# Tuning a nanobody against a nucleotidyltransferase

The starting design is a 125-residue nanobody aimed at a nucleotidyltransferase family protein from Hyphomicrobiales.

Target: MSKTDVMERLRQDQRDLRSRGVVSAALFGSVARGDAGPESDIDIVVRLDERRVPKGLGFFGFLDDLQQDLGRMLGRSVDVIPEPRPGSRLEREIAKDRSVVF

Starting design: QVQLVESGGGSVQAGGSLRLSCAASGYISLKMIIGWFRQAPGKEREGVAALIWQTEWTYYADSVKGRFTVSLDNAKNTVYLQMNSLKPEDTALYYCAAFSYRGAGGLSGSAAEYWGQGTQVTVSA

In silico complex, binder last:
């Protein structure tokens, strides 16, 4: 599944993602760079509405559910990562190949 | 592989403070979750606090919320647990543990991939 296909599928699901508290989504990693193999994970960074997502222990269940649902939709393993802290190494790595979906 | 080493445990009077450290070494995934757990004698191990590596997302058990703070020092690859207003009920062996994102929803001890050896915290009345 190409970068364009992944972005298109995620945009089609945008209403559901927003209803679940996803404010924005972007691809990064090998799919975003266009160098993914057939079994590459799909890496998605999301901005979350803190008022709409579970707090405490439930937050980690929320992330796992979202990863499983998107994995089923896309037919590949998905990592969903909340936006990293400004200035972090992870932020810099994501910025190298960030591709905004919505 | 990740290796985790806890330090900073000790004895303190109720109302006091301690800061635990969890130093991570080896291969450190940028997509890692570090959790703090504790086990008192005769009780099951319980999750206390967690953070998603290099994000602002944290978790606290209700029993410690407002008293404990988890943080990350990127330069040292070290996660801290600042414990304030300590109570005798906080007495336990404290562990840090590492999880991949695939197991994130089960912040149970059984889902952890790597464990530290533990550091003892004793809070006297």
């Amino acid at each position: 599944m190409s970068k364009t296909d992944v972005m298109e599928r995620l945009r089609q699901d945008q209403r559901d993602l927003r209803s679940r508290g996803v404010v924005s989504a972007a691809l990064f990693g090998s799919v975003a760079r266009g160098d993914a193999g057939p079994e590459s994970d799909i890496d998605i960074v999301v901005r979350l509405d803190e008022r709409r997502v579970p707090k405490g222990l439930g937050f980690f269940g929320f992330l796992d559910d979202l990863q499983q649902d998107l994995g089923r939709m896309l037919g590949r393993s998905v990592d969903v990562i909340p936006e990293p802290r400004p200035g972090s190494r992870l932020e810099r790595e994501i910025a190298k190949d960030r591709s905004v979906v919505f | 592989q990740v290796q985790l080493v806890e330090s900073g445990g000790g004895s303190v009077q109720a109302g006091g403070s301690l800061r635990l450290s969890c130093a991570a070494s080896g291969y450190i995934s940028l997509k890692m979750i570090i959790g703090w757990f504790r086990q008192a004698p005769g009780k099951e191990r319980e999750g206390v606090a967690a953070l998603i590596w290099q994000t602002e997302w944290t978790y606290y058990a209700d029993s410690v919320k407002g008293r404990f703070t988890v943080s990350l020092d990127n330069a040292k690859n070290t996660v801290y647990l600042q414990m304030n207003s300590l109570k005798p009920e906080d007495t336990a062996l404290y562990y840090c543990a590492a999880f991949s994102y695939r197991g994130a929803g089960g912040l149970s001890g059984s889902a952890a991939e790597y464990w530290g050896q533990g550091t003892q915290v004793t809070v006297s009345a």

Residues are numbered sequentially along each chain, not by an antibody scheme. All structures and binding outcomes here are computed rather than measured.

The binder's Ile33, Ala50, Ile52, Tyr59 and Leu107 gather around Phe60 on a target helix. Its CDR2 loop follows the target from Pro82 to Leu90, while Lys31 in CDR1 forms salt bridges with the target's Asp43 and Asp79. Each trial is compared with the best design so far, called the reference.

## 1. I33M and T55D

Problem: Is the I33M/T55D variant worth synthesizing for tighter binding?

Solution: No, it is predicted to bind worse. In the reference, binder Ile33 rests on the target's Phe60, while binder Thr55 touches target Pro84 and hydrogen-bonds through its backbone to Arg85. The variant has no reliable pose, and neither swap can be blamed individually.

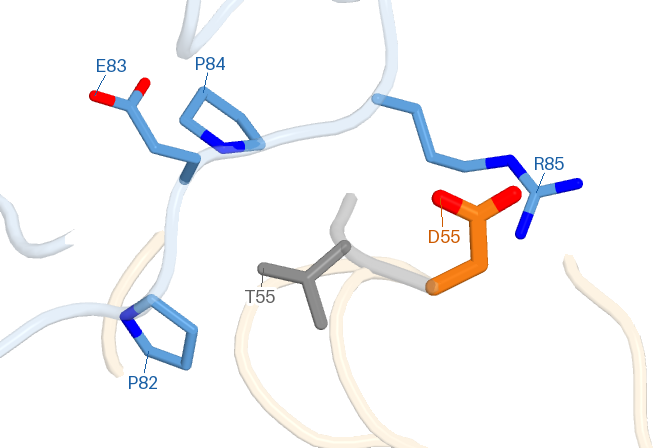
T55D, overlaid on the reference pose near target Pro84 and Arg85, with the old side chain gray, the new one orange and target residues blue. These views use one predicted model apiece and draw its polar contacts as dashes; the discussion ignores those that don't recur across predictions.

## 2. T55W

Problem: Does T55W lose or gain affinity relative to the reference?

Solution: It loses predicted affinity. The binder's small Thr55 sits against the target loop at Pro84 and Arg85, whereas the tryptophan variant finds no dependable placement. A large ring may be too much for this spot.

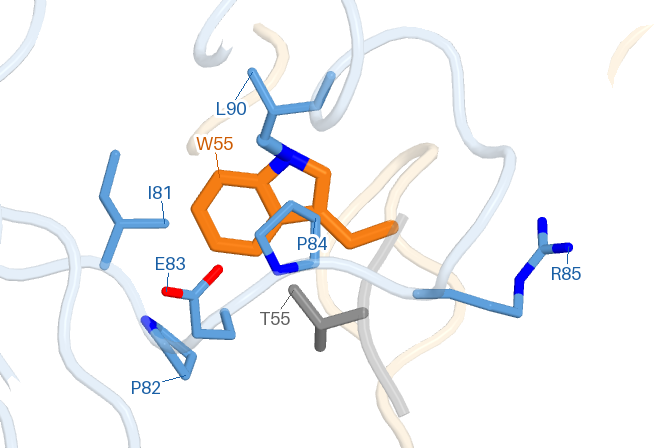
T55W beside target residues Ile81 to Arg85 and Leu90.

## 3. Y59T

Problem: Would Y59T be a step backward?

Solution: No, more like standing still in the prediction. Binder Tyr59 covers the target's Gly56, Leu57 and Phe60. Threonine gives up Leu57 but hydrogen-bonds to the Gly56 backbone. The pose shifts, bringing binder Phe37 onto target Leu57 and breaking the salt bridge from binder Lys31 to target Asp43. Gains and losses seem to cancel, and Tyr59 stays.

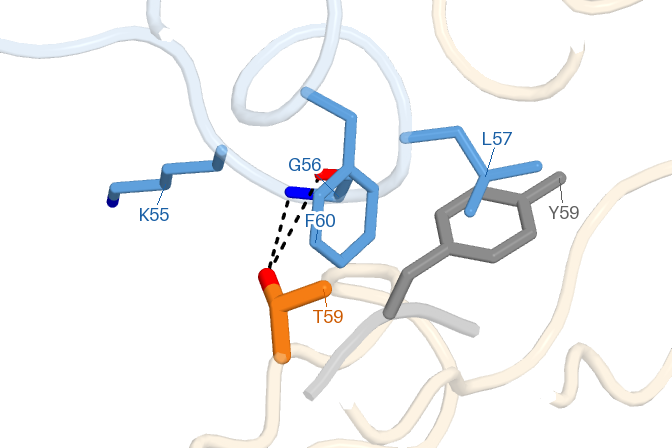
Y59T near target Gly56, Leu57 and Phe60.

## 4. Y101E

Problem: Is Y101E worth making?

Solution: No, binding is expected to weaken. Tyr101, in the binder's CDR3, lies on the target's Val80 and Ile81, with its backbone hydrogen-bonded to Gln67. Glutamate leaves the pose uncertain. Its negative charge could be unwelcome so near the target's Asp79.

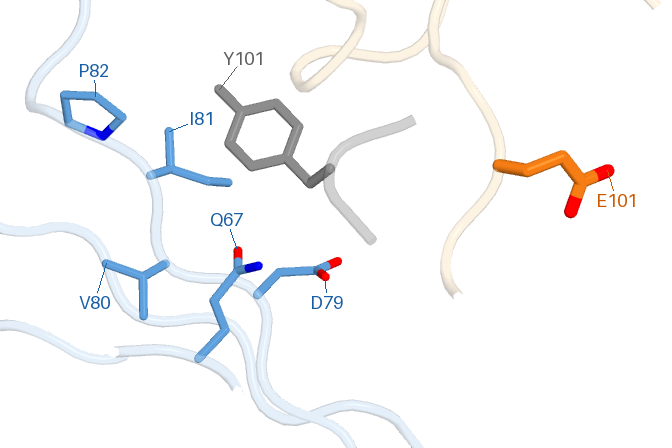
Y101E, overlaid on the reference pose near target Gln67, Asp79, Val80 and Ile81.

## 5. K31H and T55Y

Problem: Do K31H and T55Y together lose or gain affinity?

Solution: The prediction is a loss, with no trustworthy pose. Histidine is shorter than lysine and mostly neutral, so it is a poor substitute for binder Lys31 opposite the target's Asp43 and Asp79. Tyrosine again puts a ring where binder Thr55 meets target Pro84. Either change could be responsible.

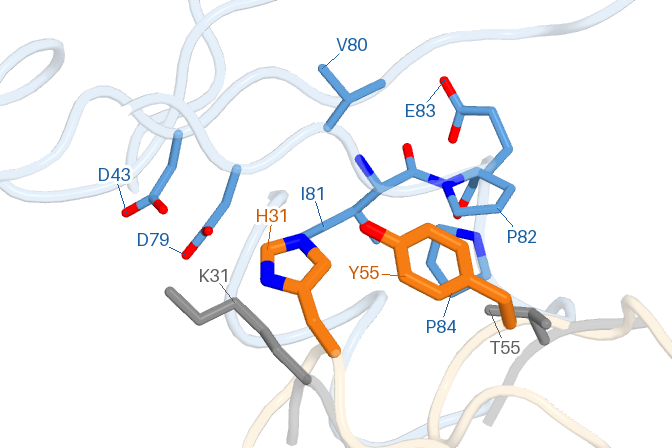
K31H and T55Y, overlaid on the reference pose near target Asp43, Asp79 and Pro84.

## 6. Y101Q

Problem: Would Y101Q set this binder back?

Solution: No, it is a large predicted step forward and becomes the reference. Where tyrosine lay on the target's Val80 and Ile81, glutamine lies against Asp79 and Ile81 and hydrogen-bonds to the Val80 backbone. Since the similarly sized glutamate fared worse, a neutral amide seems to suit this strand beside an acidic residue.

CDR2 also resettles. Binder Trp57 gains a hydrogen bond to the backbone of target Glu83, and the backbone pairing with target Arg85 passes from binder Gln54 to Thr55.

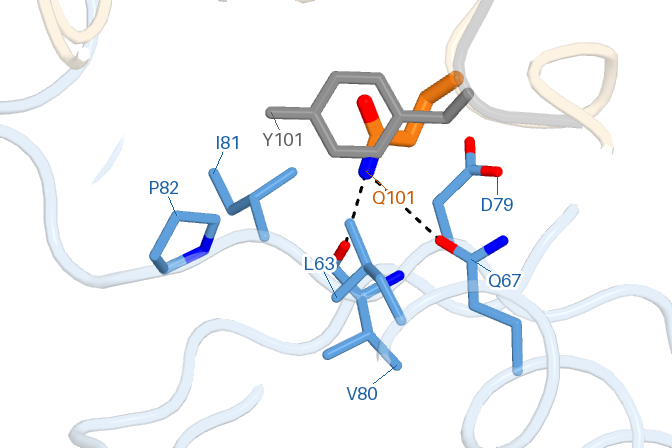
Y101Q near target Gln67, Asp79, Val80 and Ile81.

## 7. L107M

Problem: Does L107M merit synthesis?

Solution: Yes, likely so: predicted binding improves, and the swap is kept. In the current reference, binder Leu107 touches only the target's Phe60. Methionine reaches Leu57 as well, suggesting that a longer, flexible side chain covers this hydrophobic patch better. Binder Gln54 also gains a backbone hydrogen bond with target Leu90.

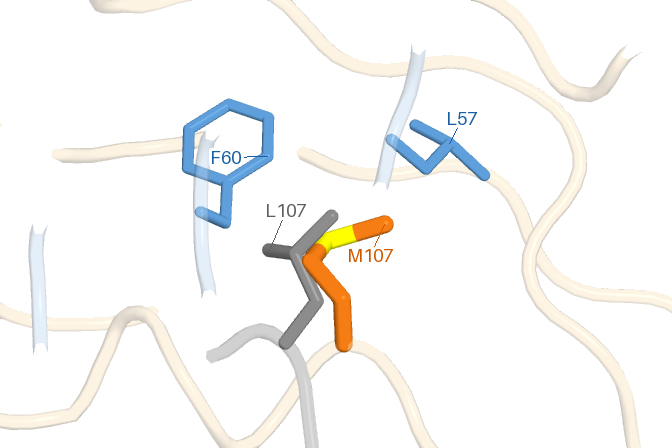
L107M beside target Leu57 and Phe60.

## 8. E56I

Problem: Which way does E56I move affinity?

Solution: Down, according to the prediction. Binder Glu56 leans on the target's Arg85 and Ser88, with its backbone hydrogen-bonded to Arg85. Isoleucine touches the same residues without that bond. Branching close to the backbone may hold the loop less favorably.

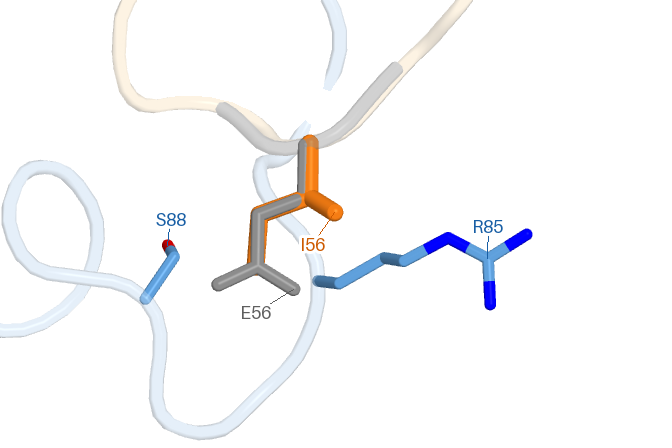
E56I beside target Arg85 and Ser88.

## 9. E56G and G105R

Problem: Would E56G with G105R be a step backward?

Solution: No, the pair is a predicted step forward, and both swaps enter the reference. Binder Gly56 sheds glutamate's packing but keeps the backbone bond to target Arg85. Binder Gly105 only grazed the target's Phe60 and Asp64, whereas arginine forms salt bridges with Asp64 and Asp65. That charge match is an appealing explanation, but neither swap is tested alone.

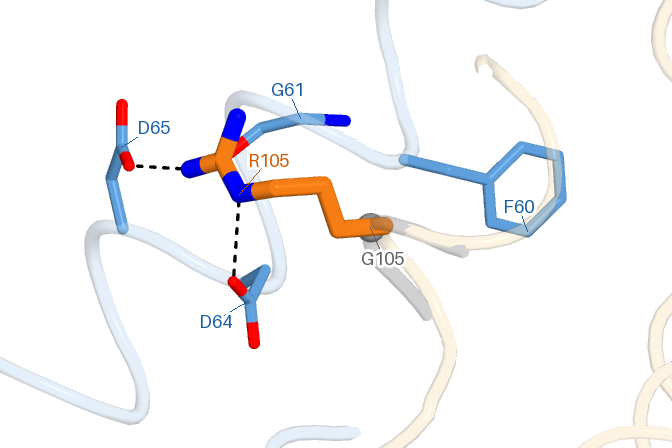
G105R near target Phe60, Asp64 and Asp65.

## 10. S100T

Problem: Is S100T worth synthesizing?

Solution: Probably not, as computed binding looks unchanged. Neither serine nor threonine at binder position 100 keeps in touch with the target, so the added methyl group seems to have nothing to work with. Serine stays.

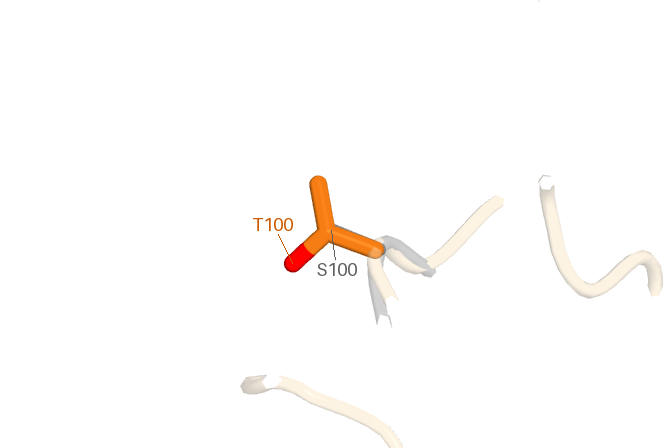
S100T, with no target residue close enough to draw.

## 11. M32F

Problem: Does M32F lose or gain affinity?

Solution: Neither, in the prediction, so the reference stands. Binder residue 32 makes no lasting target contact as methionine or phenylalanine. A new contact between binder Thr55 and target Leu90 brings no clear benefit.

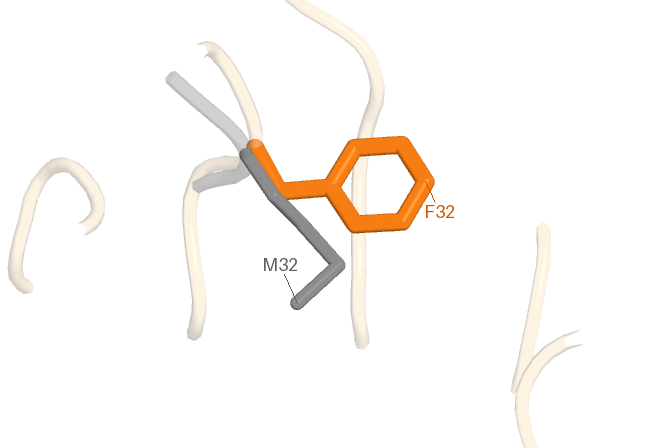
M32F, with no target residue near enough to show.

## 12. W53R

Problem: Would W53R be a setback?

Solution: Yes, predicted binding worsens sharply. Neither tryptophan nor arginine at binder position 53 steadily touches the target, so direct contacts do not explain it. Elsewhere, some contacts form, but binder Leu30 leaves the target's Arg89 and Leu90, and binder Lys31 leaves Ile81. Trp53 may support the shape of the binding loops.

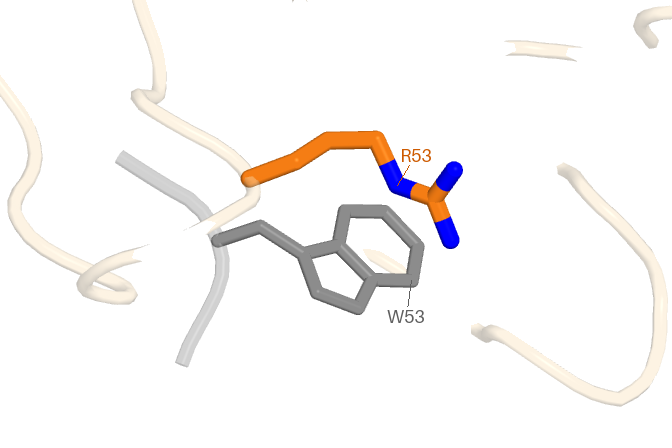
W53R, with no target residue in drawing range.

## 13. A104L

Problem: Is A104L worth making for a tighter grip?

Solution: Probably not, since predicted binding is about the same. Binder Ala104 touches the target's Phe60, while leucine meets Leu63 and Asp64 instead. This looks like an even trade along the same helix, and alanine stays.

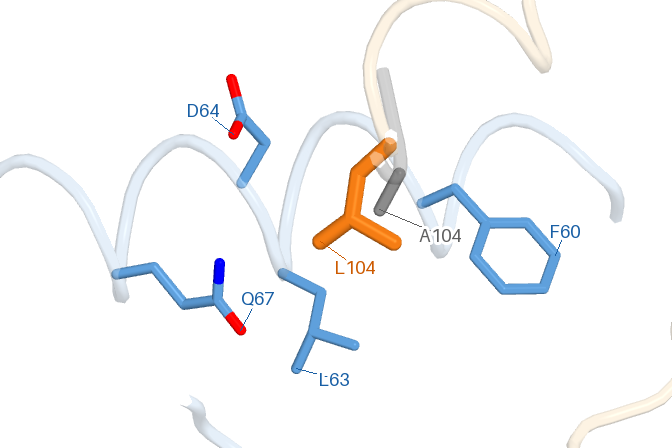
A104L near target Phe60, Leu63 and Asp64.

## 14. Y59F

Problem: Does Y59F raise or lower affinity?

Solution: The prediction shows no clear change, and Tyr59 remains. In this reference, the binder's tyrosine sits against the target's Phe59 and Phe60. Phenylalanine keeps those contacts and adds target Gly56. The hydroxyl appears dispensable, and the earlier threonine result suggests a fairly tolerant position.

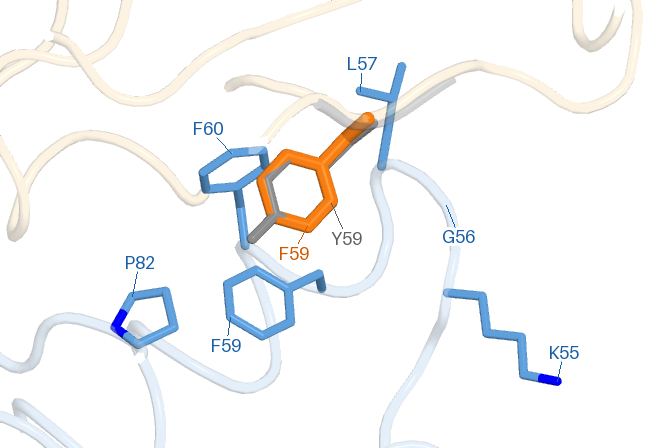
Y59F near target Gly56, Phe59 and Phe60.

## 15. G56D

Problem: Would G56D be a step backward?

Solution: Yes, a large one in the prediction. Binder Asp56 forms a salt bridge with target Arg85, but glycine's backbone bond to that residue disappears. So do the hydrogen bonds from binder Thr55 to target Arg85 and from binder Trp57 to target Glu83, although binder Gln54 makes new ones. The salt bridge apparently cannot pay for the rearranged loop.

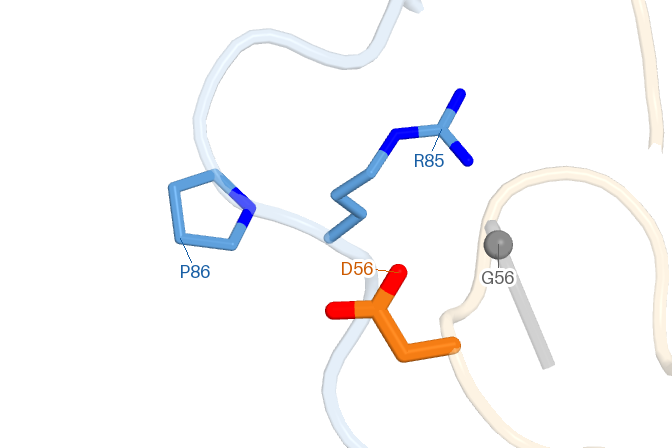
G56D beside target Arg85 and Pro86.

## 16. Q54G

Problem: Is Q54G a candidate for synthesis?

Solution: Yes, it is expected to bind better and becomes the reference. Binder Gly54 loses glutamine's contact with target Arg89 but retains the backbone hydrogen bonds to Ser88 and Leu90. Binder Gly56 also loses its bond to target Arg85, so that bond is evidently not essential. The contacts alone do not explain the gain, though glycine may let the loop turn with less strain.

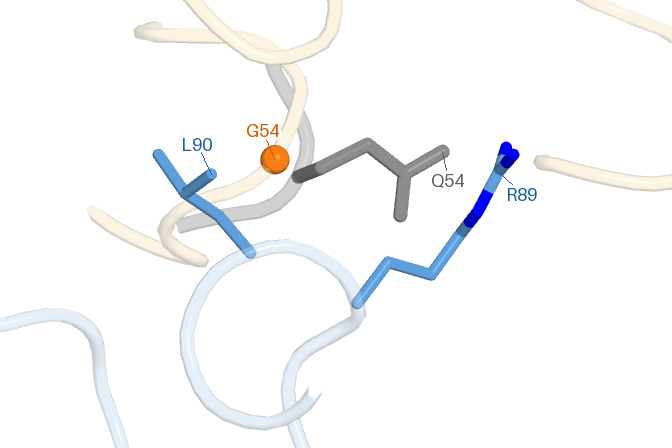
Q54G near target Arg89 and Leu90.

## 17. A50L

Problem: Does A50L lose or gain affinity?

Solution: Neither gain nor loss is predicted, so alanine stays. Binder Ala50 touches the target's Phe60, and leucine extends to Leu57 too. With binder Met107 already reaching Leu57, more coverage may add little.

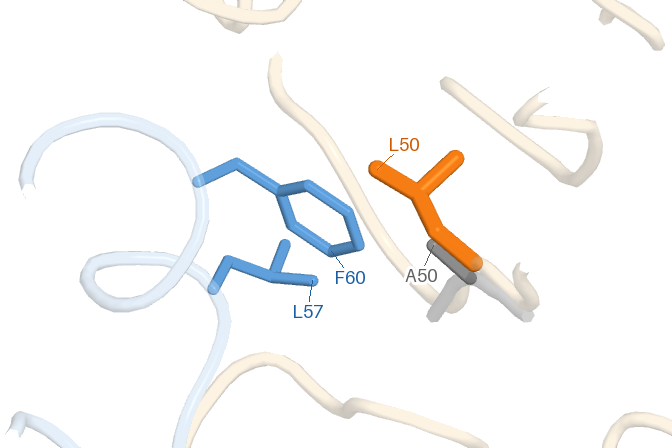
A50L beside target Leu57 and Phe60.

## 18. A111N

Problem: Would A111N cost this binder ground?

Solution: No, predicted binding stands still. Binder position 111 has no persistent target contact as alanine or asparagine, and the swap is not kept.

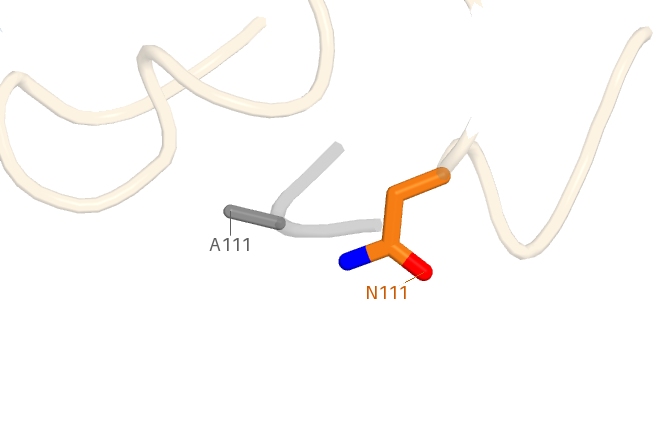
A111N, with the old binder overlaid on the new pose and no target residue close enough to draw.

## What this target wants

The best design comes from trial 16 and carries Q54G, E56G, Y101Q, G105R and L107M. It is predicted to bind far better than the start, with a confidently modelled interface.

Final design: QVQLVESGGGSVQAGGSLRLSCAASGYISLKMIIGWFRQAPGKEREGVAALIWGTGWTYYADSVKGRFTVSLDNAKNTVYLQMNSLKPEDTALYYCAAFSQRGARGMSGSAAEYWGQGTQVTVSA

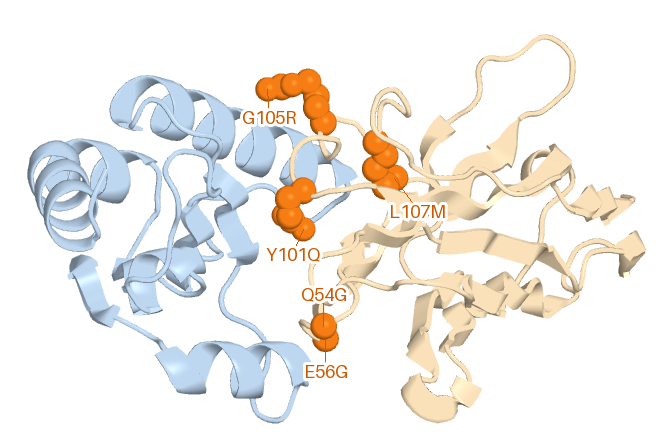
The final complex, with the target pale blue, the binder pale orange and side chains that differ from the start as orange spheres.

The predictions favor hydrophobic cover for the target's Leu57 and Phe60. Binder Ile33, Ala50, Ile52, Tyr59 and Ala104 surround Phe60, and flexible Met107 ends up on Leu57. Enlarging binder positions 50 or 104 to leucine brings no clear return.

They also favor positive side chains opposite the target's acids. Binder Lys31 pairs with target Asp43 and Asp79, binder Arg102 with Asp41 and Asp79, and binder Arg105 with Asp64 and Asp65, though none is tested in isolation. At binder position 101, beside target Asp79 and Ile81, neutral glutamine does best and glutamate is one to avoid.

Along the target's Pro82 to Leu90, the predictions favor small residues and backbone hydrogen bonds: binder Gly54, Thr55 and Gly56, flanked by Trp57. They argue against tryptophan at binder position 55, isoleucine or aspartate at 56, and arginine in place of Trp53, which appears to matter even without steady contact with the target.